Design review of a minibinder against a nuclear transport factor 2 family protein

The target was a nuclear transport factor 2 family protein from the Terrabacteria group.

Target sequence: MSTAARAWADTWEGAWPAADTEAVAALYADGARFYSHPFRDRQTPRDYVAWAFAEQVEAECRFGVPIVADDRAAVDWWAVITSVDESVETLAGTSLLRFDSDGRVIEQRDVWATQSGRHELPDWATS

Starting binder sequence: SKEEYIKYAEKINEALRDILKAEGLIWQDVKSLGGKEVKRIRREYRIKLKRLADDPNATEADFEKAAEEFVKEARKAVKEYVKENS

This is the structural model for those sequences.
């Protein structure tokens, strides 16, 4: 499972700035349970990402080293997003993941905080 | 419409990745090596598509035309980027 979590993190780190919806969608098993926020309803990963990448004209991000236990992982991330209205905000988040035996995500639950403007990755977030 | 915006935003993103791939490049190459013109064009056309989506008179043909214009401009910008970094 550590390999699957690493692949997930590496793929997101590359695909998010590239707006590569298909690369992200390929990480997920059919019928994966995806929650982009604790108070949002279940979403389809591909549909959510297609919407998000369309709304975000630029993205810069870094994904941390996965914390892995059995078929579950937690990965923190930091992203600076420019939206179509040219507003900039910074997101600091963690994705909670569960994988199937093939290494595809079957569940993802994101939690994150946001602050307006550009805020660079803090030193403690690099490990 | 919102659905048309998402469809065409995704379409121009795919087109750009294909254009880069034809030159042996990925987005990270452009971002890290100062492909400012390529980044500007992607942003410009995303904004243009959003304006079309908000325009009640915009048609599917308007979106298609914008996507075609993007492809032409993106090819030109990527070609120039490759020339400058060869």
């Amino acid at each position: 499972m550590s390999t699957a979590a690493r692949a997930w993190a590496d793929t997101w780190e590359g695909a998010w700035p590239a707006a590569d919806t298909e690369a992200v969608a390929a990480l997920y098993a059919d019928g994966a349970r995806f929650y982009s926020h604790p108070f949002r309803d279940r979403q389809t990963p591909r549909d959510y990402v297609a919407w998000a990448f369309a709304e975000q004209v630029e993205a810069e991000c870094r994904f941390g080293v996965p914390i892995v236990a059995d078929d579950r992982a937690a990965v923190d991330w930091w992203a600076v997003i420019t939206s179509v209205d040219e507003s900039v905000e910074t997101l600091a988040g963690t994705s909670l993941l569960r994988f199937d035996s093939d290494g595809r995500v079957i569940e993802q639950r994101d939690v994150w905080a946001t602050q307006s403007g550009r805020h660079e990755l803090p030193d403690w977030a690099t490990s | 419409s919102k659905e048309e915006y998402i469809k065409y935003a995704e379409k121009i993103n795919e087109a750009l990745r294909d254009i880069l791939k034809a030159e042996g490049l990925i987005w990270q190459d452009v971002k890290s090596l100062g492909g400012k013109e390529v980044k500007r064009i992607r942003r410009e056309y995303r904004i243009k598509l959003k304006r079309l989506a908000d325009d009640p008179n915009a048609t599917e043909a308007d979106f298609e035309k914008a996507a075609e214009e993007f492809v032409k401009e993106a090819r030109k910008a990527v070609k120039e980027y490759v020339k400058e970094n060869s």

All structures and binding effects described here were predicted by computation, and none was measured in a laboratory.

The first mutant changed I to E at position 6, in the binder's first helix, where the isoleucine rested against target A50 and W51. The edit was predicted to impair binding severely, and the starting design was retained. The mutant could not be placed reliably on the target, probably because a charged carboxylate is costly to bury against a methyl group and an aromatic ring.

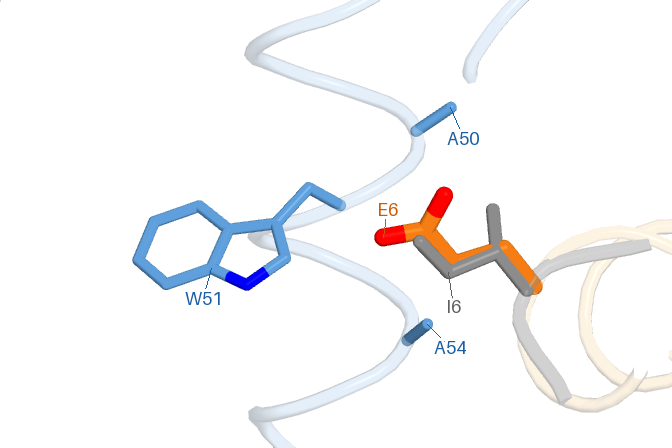
I to E at position 6, overlaid on the earlier pose, with the old side chain gray, the new one orange and target A50, W51 and A54 blue. In every panel, a dashed line is a polar contact in that particular model; some don't hold up in repeat predictions, and the text doesn't count them.

In the third helix, R to K at position 46 replaced an arginine that hydrogen-bonded to the backbone of target F53 and Q56 and lay against V57. Predicted binding was essentially unchanged, and the edit was not kept. Lysine made the same contacts, which suggested that arginine's guanidinium group was not specifically needed.

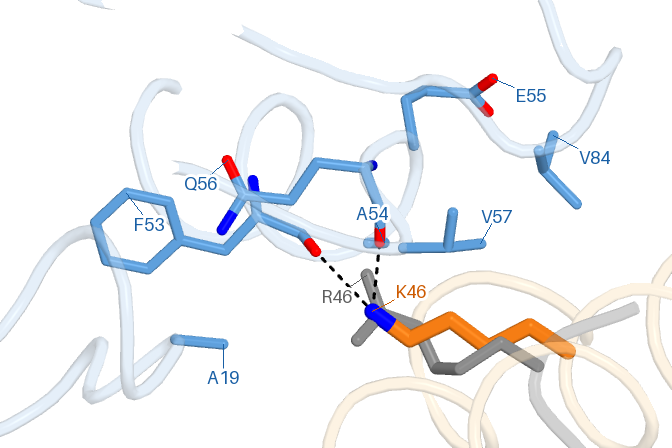
R to K at position 46, with target F53, Q56 and V57 among the surrounding residues.

The next mutant, I to A at position 6, shortened the side chain that met target A50 and W51. It was expected to be a much weaker binder than the starting design and was dropped. No dependable bound arrangement emerged. Alanine is nonpolar, but its methyl group was probably too small to cover this patch.

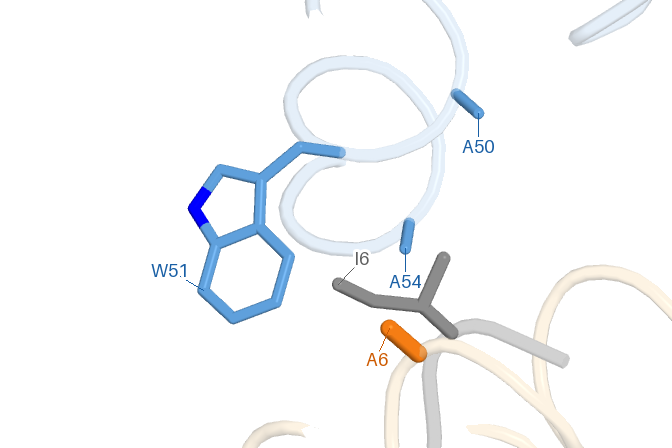
I to A at position 6, beside target A50, W51 and A54.

Y to M at position 5 exchanged a first-helix tyrosine that touched target A54 and hydrogen-bonded to its backbone. The modelled interface improved greatly, and this mutant became the best design so far. Methionine kept the contact with A54 without the hydrogen bond. Elsewhere, binder I47 came against target E86, while binder K50 lost its salt bridge to target E55. A flexible nonpolar chain may have let the helices settle better than the rigid ring had, although the contacts alone did not explain so large a gain.

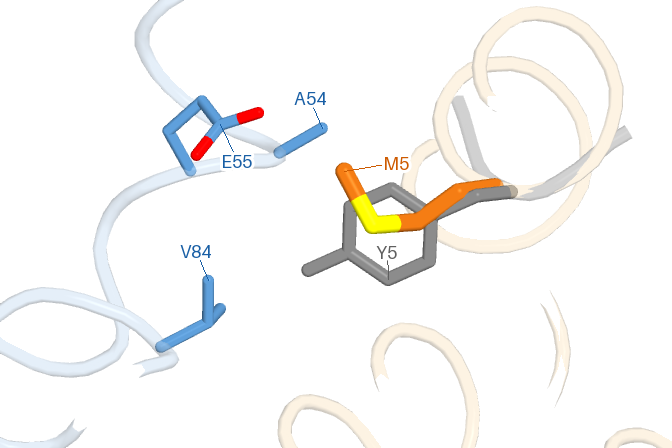
Y to M at position 5, with target A54, E55 and V84.

With M5 carried forward, binder I6 touched target A50, W51 and A54, and the next edit was I to W at position 6. The modelled interface deteriorated sharply, so isoleucine stayed. Tryptophan still met W51 and A54 and added a hydrogen bond to target E55, but it lost A50. Binder N13 and R46 gained contacts, whereas binder M5 came away from target A54 and binder E10 from target A50. The bulky ring probably shifted the seating of the first helix.

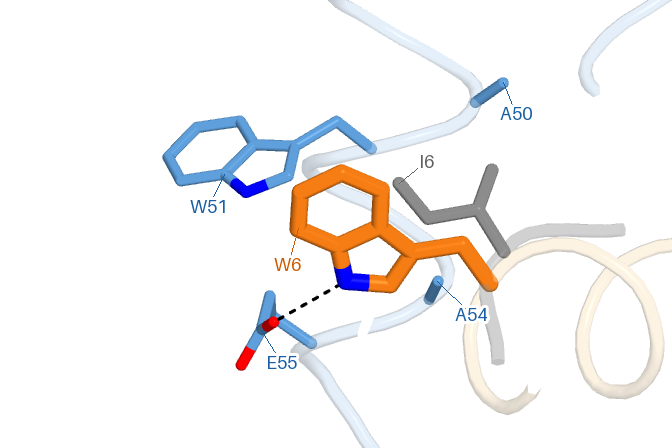
I to W at position 6, near target A50, W51, A54 and E55.

On the second helix, Q to L at position 28 replaced a glutamine that hydrogen-bonded to the backbone of target G14. This was predicted to impair binding and was not adopted. Leucine found no lasting contact, although binder I47 gained one with target V57. The likely cost was the hydrogen bond, which a hydrocarbon side chain cannot make.

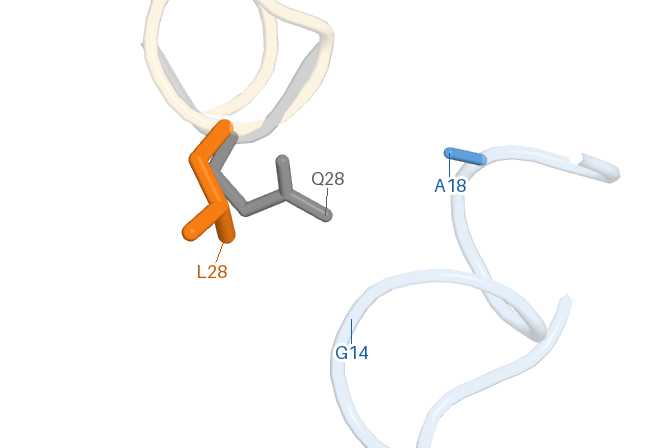
Q to L at position 28, with target G14 and A18.

R to I at position 17 altered a first-helix arginine that lay against target D20, formed a salt bridge with it and hydrogen-bonded to the backbone of target A19. The mutant was expected to be a stronger binder and became the best design so far. Isoleucine kept only the close contact with D20. Binder N13 regained a contact with target A19, while binder E10 left target A50 and sat near the like-charged target E22. Exposed polar bonds compete with water, so a compact, less mobile side chain may have served better against this loop.

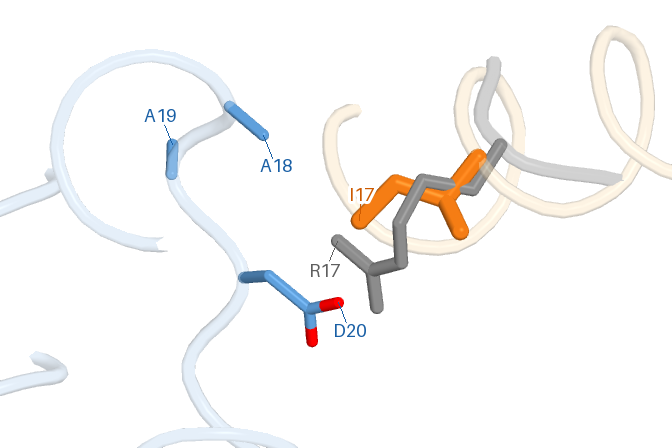
R to I at position 17, beside target A18, A19 and D20.

Binder R43, on the third helix, touched target V57 and formed a salt bridge with target E86. The edit R to K at position 43 left the modelled interface about as good as before, and arginine was retained. Lysine preserved both interactions, so either long, positively charged side chain appeared adequate.

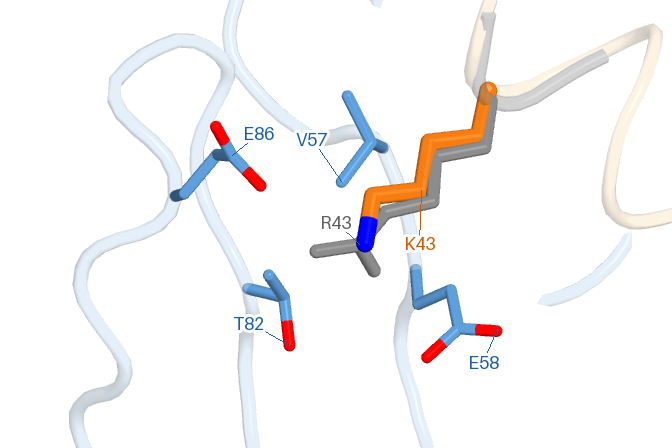
R to K at position 43, with target V57, E58, T82 and E86.

N to M at position 13 replaced a first-helix asparagine that sat against target A19. A far weaker binder was expected, and the edit was discarded. The mutant had no trustworthy position on the target, leaving the cause uncertain. The longer methionine may not have fitted so close to the target's loop.

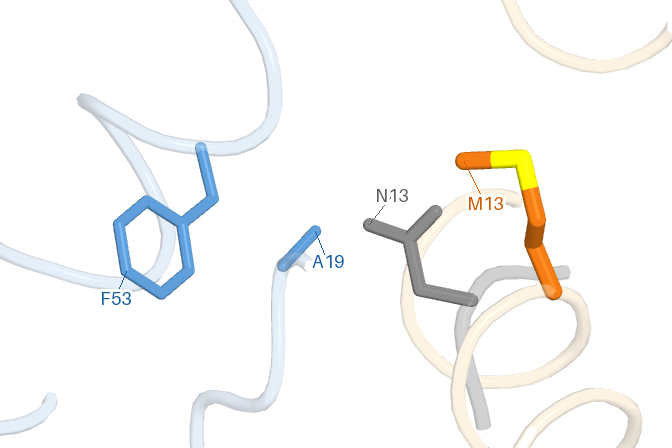
N to M at position 13, overlaid on the earlier pose near target A19 and F53.

I to M at position 6 put an unbranched side chain where isoleucine met target A50, W51 and A54. The modelled interface deteriorated, and I6 remained. Methionine reached W51 and A54 but not A50. Taken with the glutamate, alanine and tryptophan mutants, this suggested that the patch favored isoleucine's size and branched shape as well as its nonpolar character.

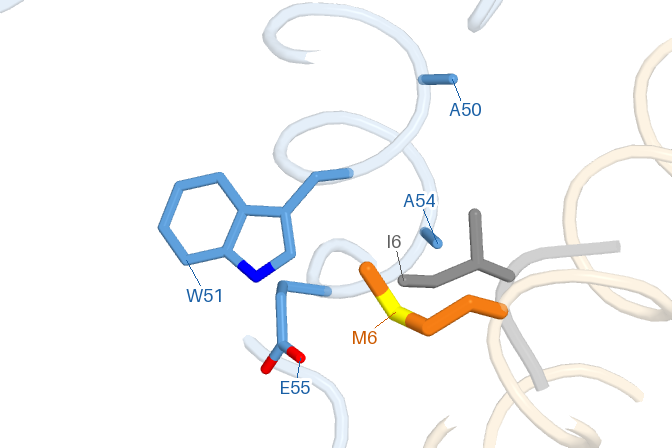
I to M at position 6, with target A50, W51, A54 and E55.

In the second helix, W to V at position 27 replaced a tryptophan that lay across target P17 and A18 and hydrogen-bonded to the P17 backbone. The edit was predicted to impair binding greatly and was set aside. Valine made no persistent contact, and binder Q28 also lost its hydrogen bond to target G14. The indole, which combines a broad surface with a hydrogen-bond donor, probably anchored this part of the helix.

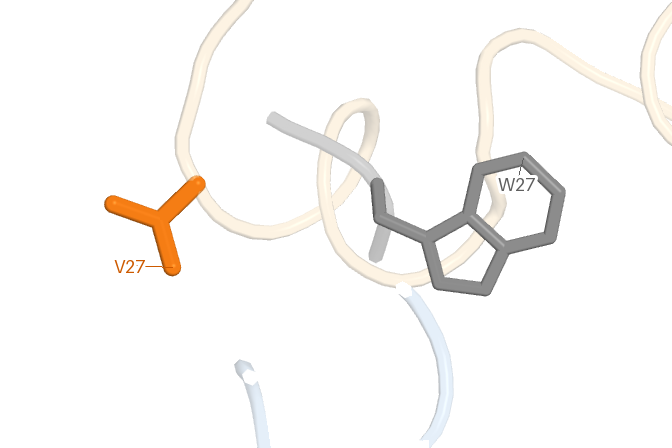
W to V at position 27, with the earlier binder overlaid on the new pose and no target residue close enough to draw.

R to Q at position 42 changed a third-helix arginine that hydrogen-bonded to the backbone of target P17 and A18. The modelled interface deteriorated markedly, so arginine stayed. Glutamine only grazed A18. Binder N13 gained hydrogen bonds to the backbone of target A18 and A19, but binder Q28 lost target G14 and binder I47 lost target E86. Although glutamine can donate hydrogen bonds, it probably lacked the reach and charge to hold these backbone carbonyls.

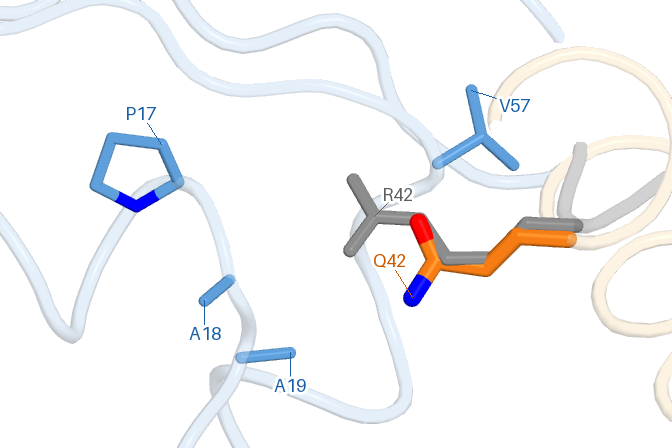
R to Q at position 42, near target P17, A18, A19 and V57.

W to T at position 27 put a small polar residue in place of the ring that covered target P17 and A18 and bonded to the P17 backbone. This mutant was expected to be a much weaker binder and was not kept. Its bound position could not be predicted with confidence. Threonine resembles valine in size, so both results pointed to a need for tryptophan's reach and surface, which a hydroxyl group could not supply.

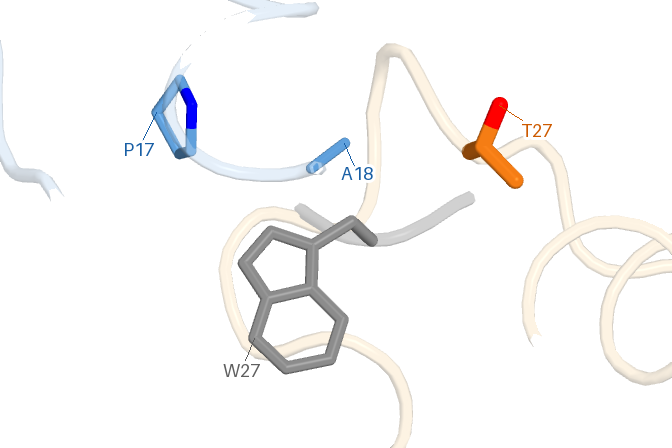
W to T at position 27, overlaid on the earlier pose beside target P17 and A18.

E to K at position 14 reversed the charge of a first-helix glutamate lying close to target E22. The edit was predicted to improve binding, and it joined M5 and I17 in the best design so far. Lysine settled against E22, and binder E10 was no longer close to that residue. Relief of repulsion between negative charges was the likely reason, helped by placing a positive charge beside the target's carboxylate.

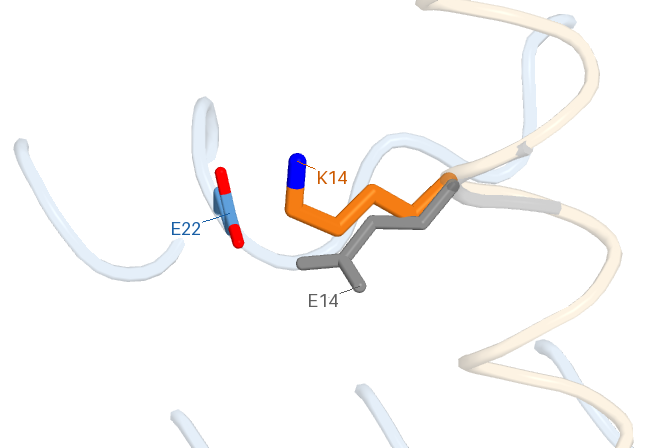
E to K at position 14, beside target E22.

On this background, I to R at position 17 restored the original residue where isoleucine touched target D20. The modelled interface deteriorated, and isoleucine was kept. Arginine recovered its salt bridge with D20 and its hydrogen bond to the backbone of target A19. Isoleucine was thus preferred with either E14 or K14 in the binder, perhaps because those bonds did not repay the cost of immobilizing arginine and stripping away its water.

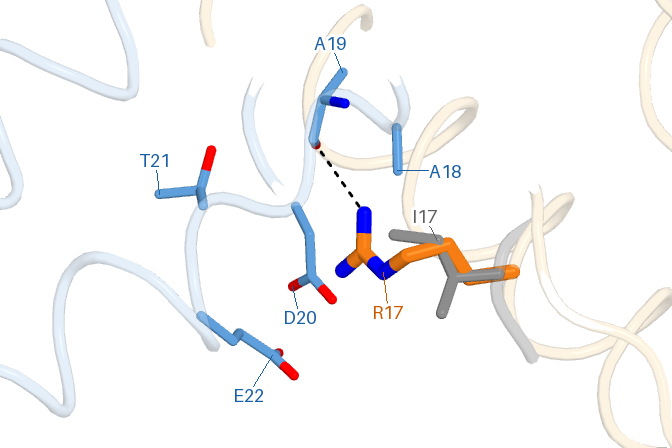
I to R at position 17, with target A19, D20 and their neighbors.

K to R at position 39 concerned a third-helix lysine with no consistent target contact. Binding was predicted to stay about the same, and the edit was not taken up in this round. Arginine likewise found no stable partner, while binder R43 moved its salt bridge from target E86 to target E58. Trading one glutamate for another apparently made little difference.

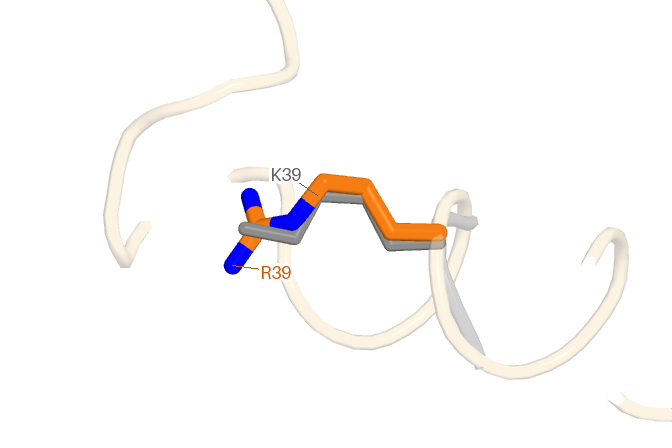
K to R at position 39, with no target residue near enough to be shown.

K to L at position 31 replaced a second-helix lysine that only brushed target P17, A59 and E60. The modelled interface neither improved nor deteriorated appreciably, and lysine stayed. Leucine made just a glancing contact with P17, so this position was probably too peripheral for the change in chemistry to matter.

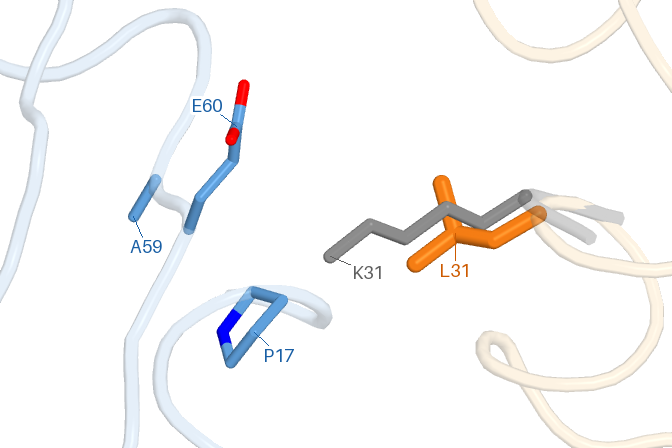
K to L at position 31, near target P17, A59 and E60.

E to K at position 10 reversed the charge of a first-helix glutamate that touched target T21 and formed a salt bridge with the target's R46. The mutant was expected to be a weaker binder and was dropped. Lysine only skimmed target T21 and A50, the salt bridge disappeared, and binder K14 lost its contact with target E22. Unlike position 14, this position faced a positive partner, which probably explained its preference for an acidic residue.

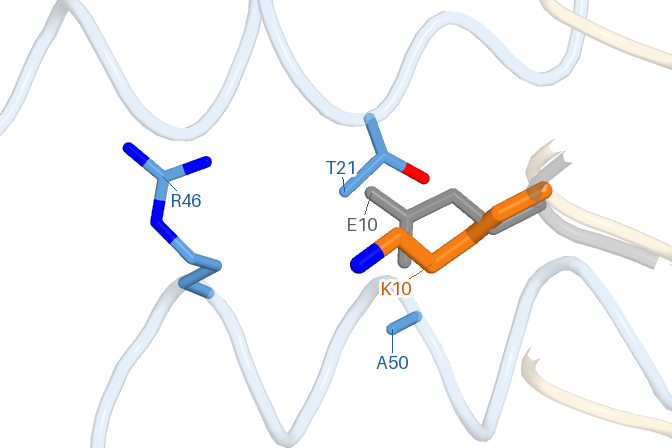
E to K at position 10, with target T21, R46 and A50.

Another mutant combined K to R at position 39 with R to L at position 46. In the best design so far, binder K39 had no regular partner, and binder R46 hydrogen-bonded to the backbone of target Q56. Together the edits were predicted to improve binding, and both were kept. R39 formed a salt bridge with target E58, while L46 gave up the hydrogen bond and lay against target V57, a plausible nonpolar match. Because the edit at position 39 had made little difference alone, the gain probably required leucine. However, leucine was never tried alone, and the two edits may have cooperated.

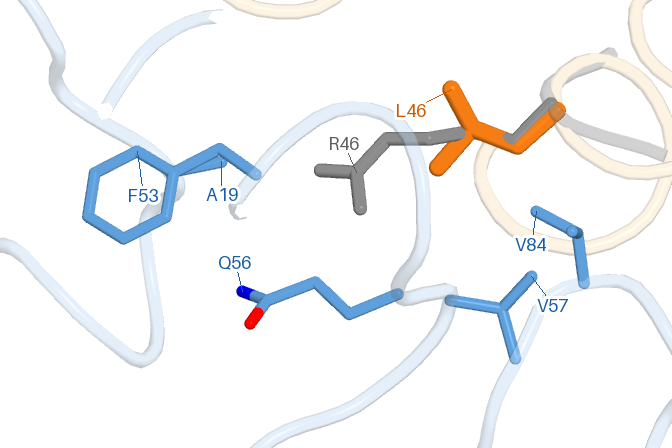
R to L at position 46, with target F53, Q56 and V57 among the nearby residues.

This double mutant was the best design overall. It differed from the start by carrying M5, K14, I17, R39 and L46, and it was expected to be a much stronger binder, with a confidently modelled interface.

Final binder sequence: SKEEMIKYAEKINKALIDILKAEGLIWQDVKSLGGKEVRRIRREYLIKLKRLADDPNATEADFEKAAEEFVKEARKAVKEYVKENS

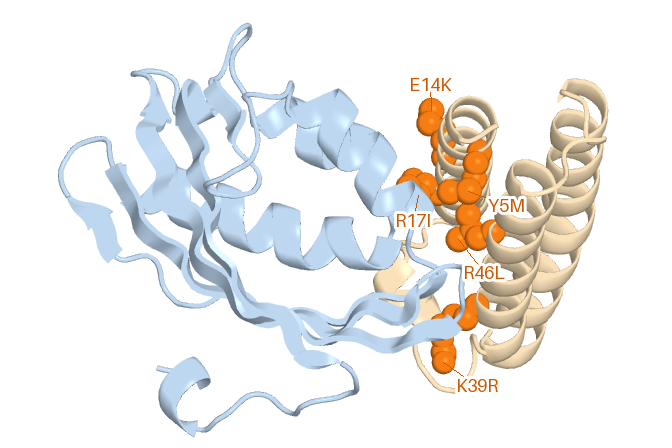
The whole final complex, with the target pale blue, the binder pale orange and the side chains that differ from the start as orange spheres.

Overall, the predictions favored nonpolar side chains of moderate size against target A50, W51 and A54. Isoleucine at binder position 6 outperformed charged, smaller, bulkier and unbranched alternatives, and methionine was preferred to tyrosine at position 5. Around target G14, P17 and A18, they favored side chains able to reach the backbone and hydrogen-bond to it, namely binder W27, Q28 and R42. Beside target A19 and D20, compact residues fared best, with asparagine at binder position 13 and isoleucine at 17.

The preferred charge depended on the local partner. In the final model, binder E10 paired with target R46, binder K14 with target E22, and binder R39 with target E58, the last favored together with binder L46 against target V57. Binder position 43 accepted arginine or lysine, and position 31 accepted lysine or leucine. The predictions argued against shrinking binder W27 or R42, replacing I6, putting methionine at position 13 or leucine at 28, and facing a target charge with a like one. They also cautioned against preserving every polar bond, since the favored residues at binder positions 5, 17 and 46 all did without bonds that the originals had made.